# Nanobody recognition of prefoldin subunit 6

The target was prefoldin subunit 6 from Opisthokonta, part of a chaperone that delivers unfolded proteins to the cytosolic chaperonin.

Target sequence: MAEAIQKKLHSEMEKYTQMQKDVSKSMSARQKLEAQLTENNIVKEELGLLESTNTVYKLIGPVLVKQDLDEAKATVTKRLEYINGEIQRYETLLKEMEKKSEQHREVLSSLQQEYQRAQGLTVGKV

Starting nanobody (VHH): QLQLQESGPGLVKPSETLSLTCTVSGGSVNRGGIGSGWIRQPPGKGLEWIGHIYHSGSTYYEPSLENRVTISVDTSKNQFSLKLSSVTAADTAVYYCARLPIYTNSVHRGQGTLVTVSS

Co-folded model of the target and the binder:
Amino acid sequence: MAEAIQKKLHSEMEKYTQMQKDVSKSMSARQKLEAQLTENNIVKEELGLLESTNTVYKLIGPVLVKQDLDEAKATVTKRLEYINGEIQRYETLLKEMEKKSEQHREVLSSLQQEYQRAQGLTVGKV
Amino acid sequence: QLQLQESGPGLVKPSETLSLTCTVSGGSVNRGGIGSGWIRQPPGKGLEWIGHIYHSGSTYYEPSLENRVTISVDTSKNQFSLKLSSVTAADTAVYYCARLPIYTNSVHRGQGTLVTVSS
């Protein structure tokens, strides 16, 4: 009885530990995306300050090649759409992980009480 | 709207230091993700990238010029500058200040100023 409960406790602790590692990894990924979002919005604002008379180039290694301003703007817009979509995906994922983490804590608490009760029954007979 | 204006001497003696300033209006030199830099066009040749600096202080220079070039920013005047030391006739060019947004490798330039290296 106590040995079976102890085995379940160990298994649930491993699941909980892995969940916490996954949460930390996902939070770090979202934070990097939010930094990229900020920088890409600044880039969009900079390109928005240019007029049709401005010549834009693309730097490829040390070489400068003429670039269409509208294509440059479209590229940044596509990057922003992608980054926003990824941030939303991670926000949803983190909410689901937090819910599962709460469930694991409840299971662990229940198993800990069950283990103590099984040990109290054994200890109290001595 | 965004304007880049080059200023500095149009004539520099050999072995001396070429010094140019870019004044930015309609935008700020102190923007994360926006590089401030310089390009040039020697007579009869294409555009050549010299280097740029980001708000973080990260600097990028063309390897053949790296030992002679310094780019710096003065946020209080909304300006950035180029110093190119030990100039020769090969450094005669139209010099443009430029802004380089990160991620796109896009470059847009000012009107340019001719610098002649001559005795």

The site combined a helical face, where acidic E39 and E46 flanked nonpolar I42 and V43, with strands bearing Y57, L59 and L64. The binder's CDR3 lay across the helical face and paired with a strand edge, supported by CDR1 and framework residues. Numbering runs sequentially along each chain. All structures and outcomes here were computed, not measured.

## 1. L100T

The CDR3 substitution L100T counted as a loss for predicted binding. Leucine had only grazed target L59, yet with threonine the binder could not be placed reliably. So slight a contact did not explain the result, although leucine may have helped shape the loop.

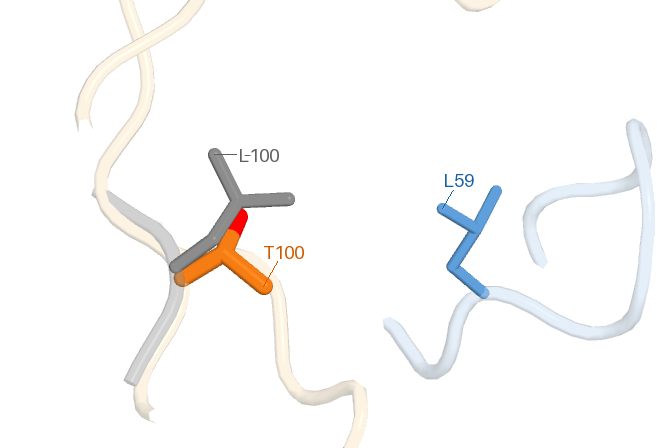
L100T beside target L59, with the old side chain gray, the new one orange and target residues blue. Dashes in these pictures mark polar contacts in a single prediction; the discussion ignores those that don't recur across predictions.

## 2. Y103L

The Y103L variant seemed, in the model, to bind less strongly than the baseline. This CDR3 tyrosine had hydrogen-bonded to target E39 and rested against E39, N40 and R79. Leucine offers neither a hydroxyl nor an aromatic face, which may be why no dependable complex emerged.

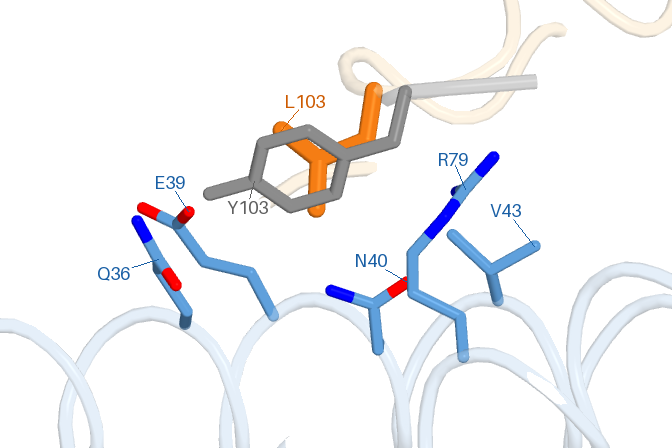
Y103L among target Q36, E39, N40, V43 and R79.

## 3. T104W

Introducing T104W into CDR3 lowered predicted binding. Threonine had been in marginal contact with target V43, K58 and V76, and tryptophan left the binder's placement uncertain. Its rigid indole was perhaps too large for the space.

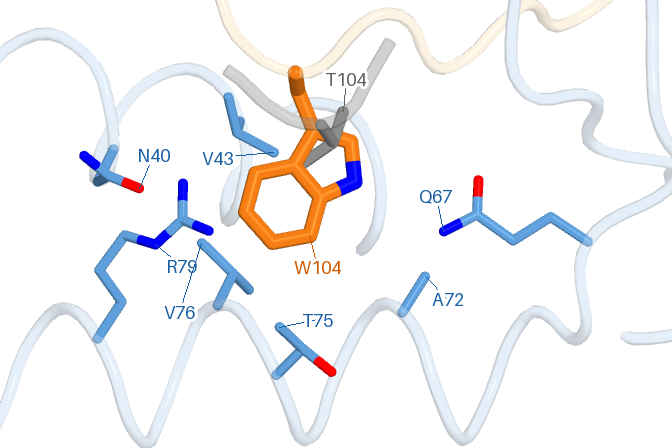
T104W with nearby target residues, including V43, Q67, V76 and R79.

## 4. T104Y

The T104Y variant was compared with the baseline, and its computed binding was judged worse. Tyrosine reached further than threonine, packing against target V43 and V76 and hydrogen-bonding to Q67. However, binder Y103 lost its packing with target N40 and R79, as did binder R31 with target I42. The ring apparently made its contacts at the expense of others.

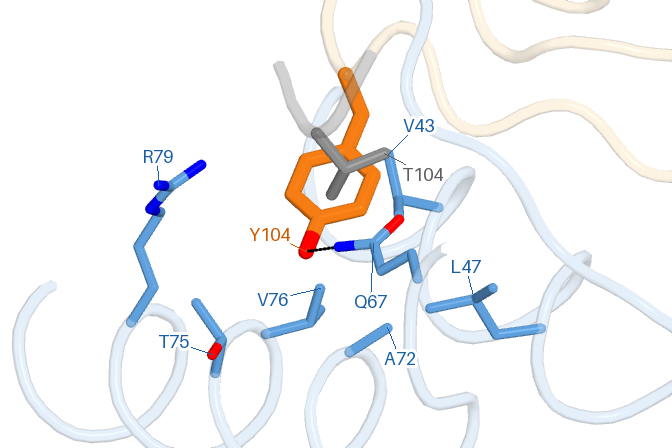
T104Y with nearby target residues, including V43, L47, Q67 and V76.

## 5. R31A

As for R31A in CDR1, the binder ended up with better predicted binding. Arginine had formed a salt bridge with target E45 and leaned on I42, whereas alanine merely brushed I42. The contacts did not account for the gain, though an exposed salt bridge can repay little of the cost of ordering and desolvating a long side chain. This variant became the baseline.

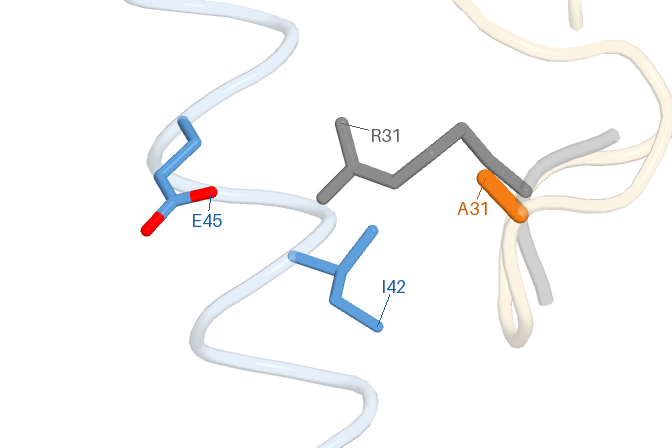
R31A beside target I42 and E45.

## 6. L100D/S106A

With L100D/S106A in CDR3, the design ranked far below the baseline in predicted binding. Binder L100 had skimmed target L59, and S106 had hydrogen-bonded to target Q67; the variant had no trustworthy bound arrangement. Either a charge at a formerly nonpolar position or the missing hydroxyl could have been responsible.

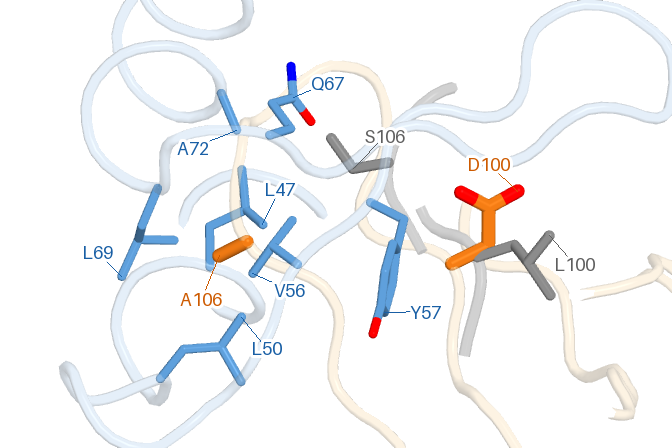
L100D/S106A laid onto the earlier design's pose, near target residues including L47, V56 and Q67.

## 7. Y103L

Y103L, now on the R31A background, amounted to a large loss of predicted binding. Tyrosine had still hydrogen-bonded to target E39 and packed against N40 and R79, and leucine again gave no reliable placement. The tyrosine's contacts appeared to anchor this version of CDR3.

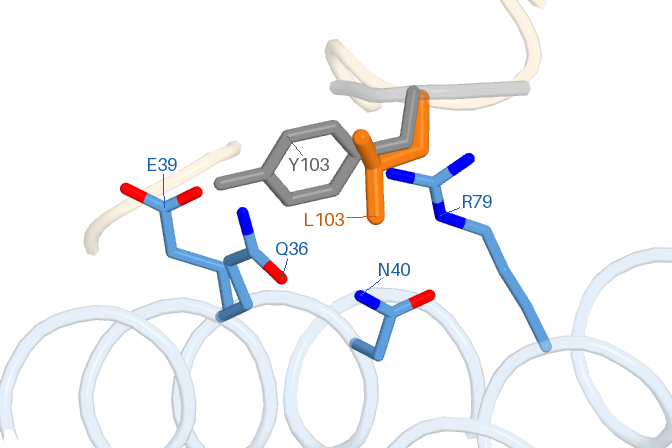
Y103L with target Q36, E39, N40 and R79.

## 8. P101I/T104I

The CDR3 variant P101I/T104I appeared, by prediction, to bind more strongly than the baseline. I101 kept proline's contact with target V43 and added L47. Where threonine had made only glancing contacts, I104 packed against target A72, T75 and V76 and formed a backbone hydrogen bond to K58.

Elsewhere, binder L2 and Y103 gained packing with target E46 and E39, respectively, while binder I34 lost target I42 and V43, and binder W49 lost target P62. Branched aliphatic side chains plausibly suited the nonpolar helical surface, but neither substitution could be credited alone. Both were carried forward.

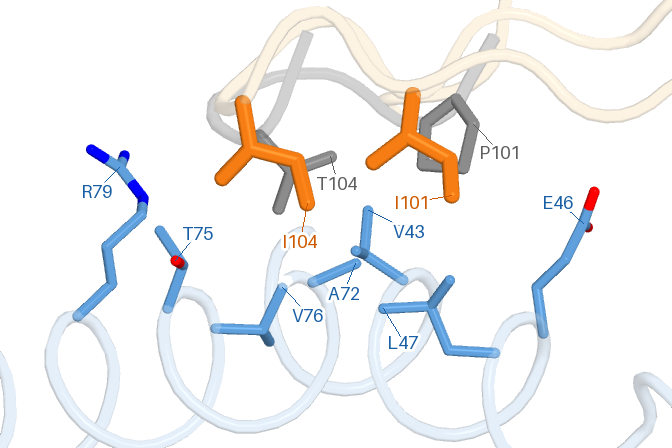
P101I/T104I with target residues including V43, L47, A72, T75 and V76.

## 9. R99L/V107Y

Introducing R99L/V107Y into CDR3 sharply lowered predicted binding. R99 had formed a salt bridge with target E46, while V107 had paired its backbone with target Y57 and packed against L64. The variant could not be positioned with confidence. Loss of the charge pair, crowding at the strand, or both may have been the cause.

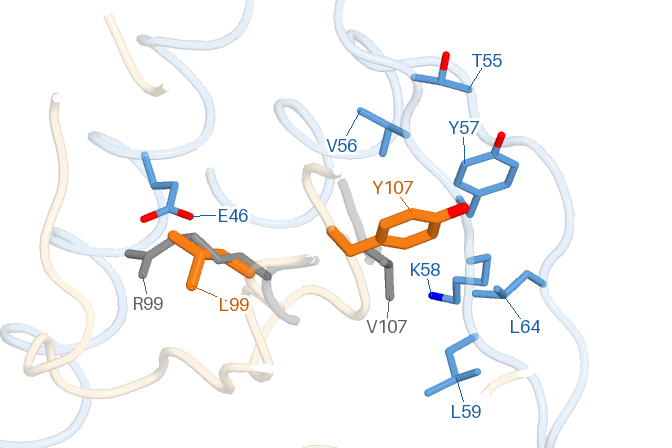
R99L/V107Y laid onto the earlier design's pose, near target residues including E46, Y57 and L64.

## 10. V107S

The V107S variant was assessed against the baseline, and its modelled binding was far worse. Serine preserved the backbone hydrogen bond with target Y57 but gave up valine's packing against L64. Binder Q1 also lost a hydrogen bond to target E51. Strand pairing thus seemed insufficient without a nonpolar side chain beside it.

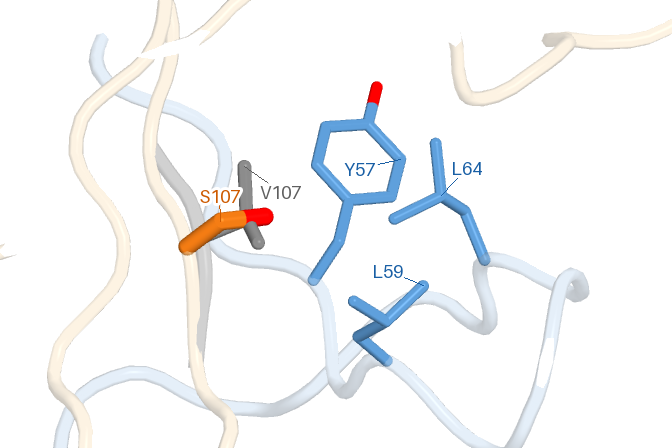
V107S beside target Y57, L59 and L64.

## 11. V107N

As for V107N, the binder was predicted to bind far worse. No credible complex replaced the one in which valine had met target Y57 and L64. An amide is costly to bury without hydrogen-bond partners, so the result was consistent with a need for a compact hydrophobic residue here.

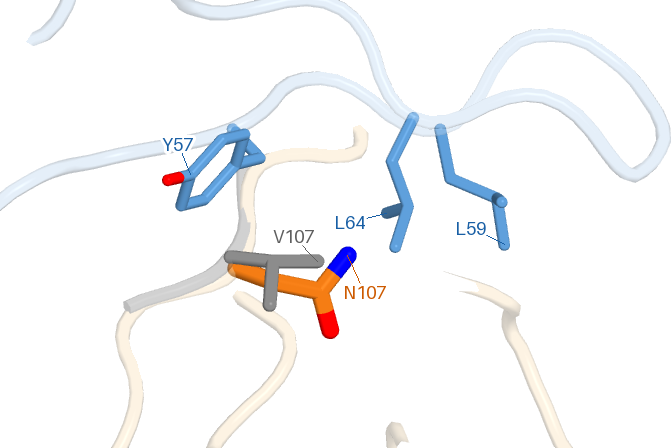
V107N beside target Y57, L59 and L64.

## 12. G26Y

With G26Y in CDR1, the design ranked alongside the baseline in expected binding. Tyrosine, like glycine, scarcely reached target L49, suggesting that the ring had little surface to cover. New packing elsewhere, of binder L2, I34 and H108 against target L50, V43 and E46 respectively, brought no clear benefit. Glycine was retained.

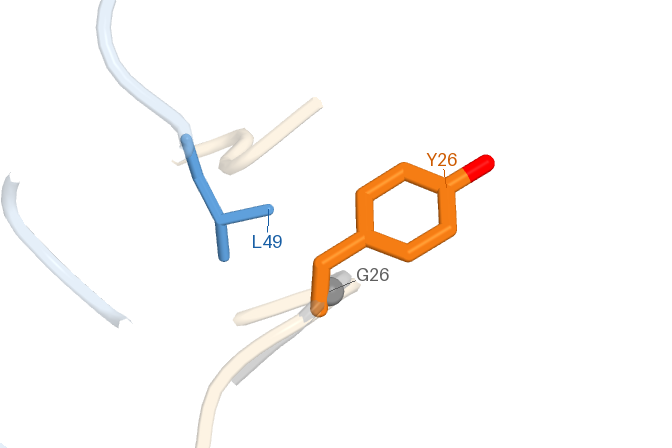
G26Y near target L49.

## 13. S106L

S106L in CDR3 counted as a gain for predicted binding. Serine's hydrogen bond to target Q67 gave way to leucine packing against V56 and Q67, so covering nonpolar surface was probably worth more than the polar contact.

The surrounding interface also shifted. Binder L2 left target E46 to pack against L50 and form a backbone hydrogen bond with L49, while binder I101 picked up target E46. Binder Y103 lost its hydrogen bond to target E39 and its packing with N40. S106L joined the baseline.

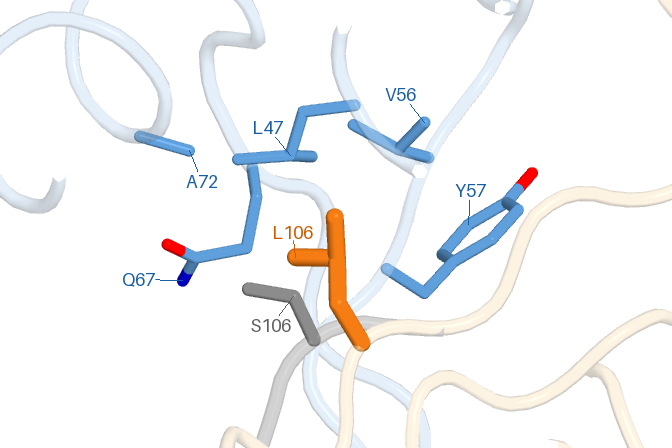
S106L among target L47, V56, Y57, Q67 and A72.

## 14. G32K/Y103L

The G32K/Y103L variant seemed, in the model, to bind about as strongly as the baseline. In CDR1, lysine only grazed target I42, as glycine had. In CDR3, leucine kept tyrosine's packing with target E39 and V43 and exchanged I42 for N40, while binder I104 gained target L47. One set of packing contacts apparently stood in for another, and neither substitution was kept.

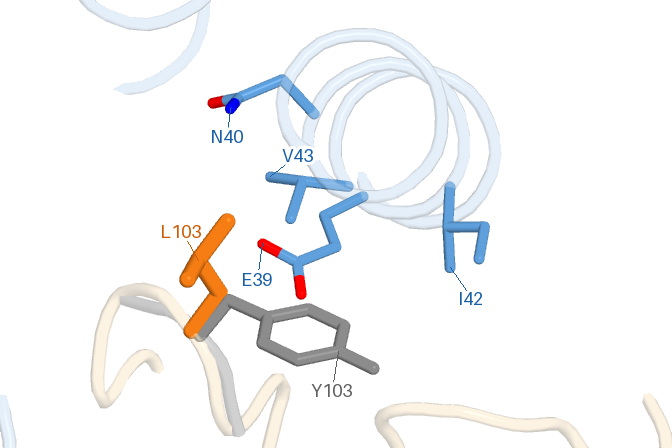
Y103L with target E39, N40, I42 and V43.

## 15. Y103L

Introducing Y103L alone left predicted binding essentially intact. Leucine again met target E39, N40 and V43. Binder I104 gained target L47 and binder H108 hydrogen-bonded to target N54, while binder L2 lost its hold on target L49 and L50.

The contrast with variants 2 and 7 suggested a dependence on context: tyrosine no longer hydrogen-bonded to E39 in this baseline, and leucine could supply the remaining packing. The baseline kept Y103.

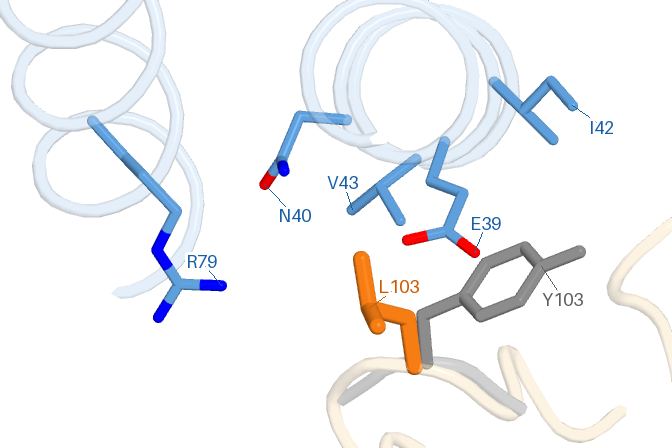
Y103L with target E39, N40, I42, V43 and R79.

## 16. N30S

The N30S variant was weighed against the baseline, and its computed binding was judged equivalent. Neither side chain at this CDR1 position made a persistent contact with the target, which probably explained the indifference. The substitution was not adopted.

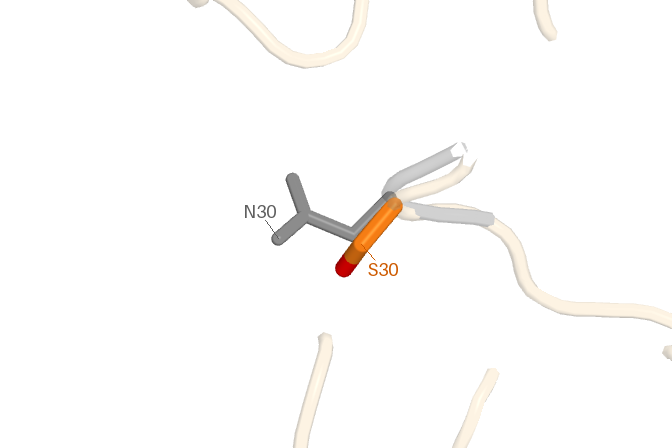
N30S, with no target residue close enough to be drawn.

## 17. H108M

As for H108M in CDR3, the binder was predicted to bind about as well as before. Methionine retained histidine's packing against target L50 and N54 and added V56. Neighbouring binder R109 traded its hydrogen bond to target Y57 for backbone pairing and packing with T55. These changes may have offset one another, and histidine stayed.

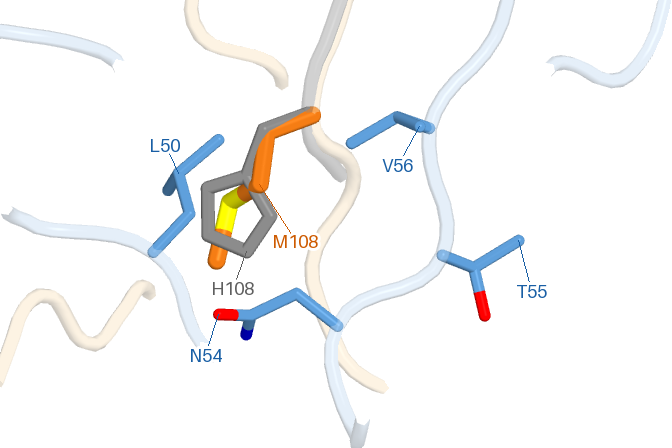
H108M among target L50, N54, T55 and V56.

## The final design and the target's preferences

The best design was variant 13, carrying R31A/P101I/T104I/S106L. Its predicted binding was far better than that of the starting nanobody, although its interface was modelled with only moderate confidence.

Final sequence: QLQLQESGPGLVKPSETLSLTCTVSGGSVNAGGIGSGWIRQPPGKGLEWIGHIYHSGSTYYEPSLENRVTISVDTSKNQFSLKLSSVTAADTAVYYCARLIIYINLVHRGQGTLVTVSS

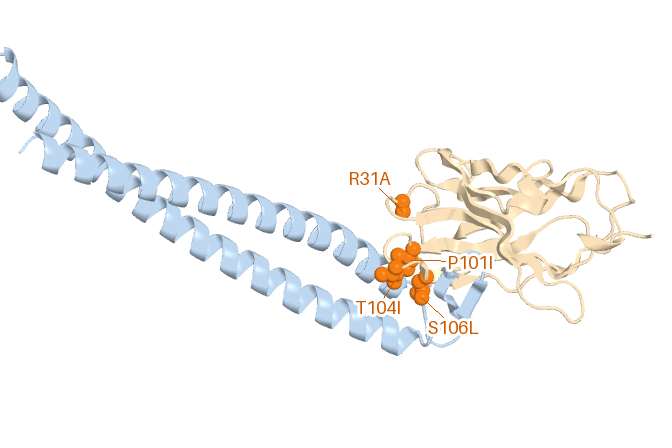
The final complex, with the target pale blue, the binder pale orange and the side chains that differ from the start as orange spheres.

The predictions favored a CDR3 that paired with the target's strand and presented medium-sized aliphatic side chains around it. Binder N105 and V107 made backbone hydrogen bonds with target L59 and Y57. Position 107 did best with valine against target L64, and position 106 with leucine against target V56 and Q67. Isoleucines at 101 and 104, favored as a pair, covered the helical face around target V43.

Binder R99 supplied a positive charge opposite target E46, and framework I39, L47 and W49 covered the target's nonpolar strand surface, though none was tested alone. Tyrosine was the safer residue at 103, since leucine was tolerated only after the surrounding loop had changed. Alanine was preferred to arginine at 31, while the substitutions at 26, 30, 32 and 108 made little difference.

The predictions argued against polar residues at 107, large aromatics at 104, and threonine in place of leucine at 100. Aspartate at 100 and removal of R99 were also suspect, although each was seen only in a double substitution.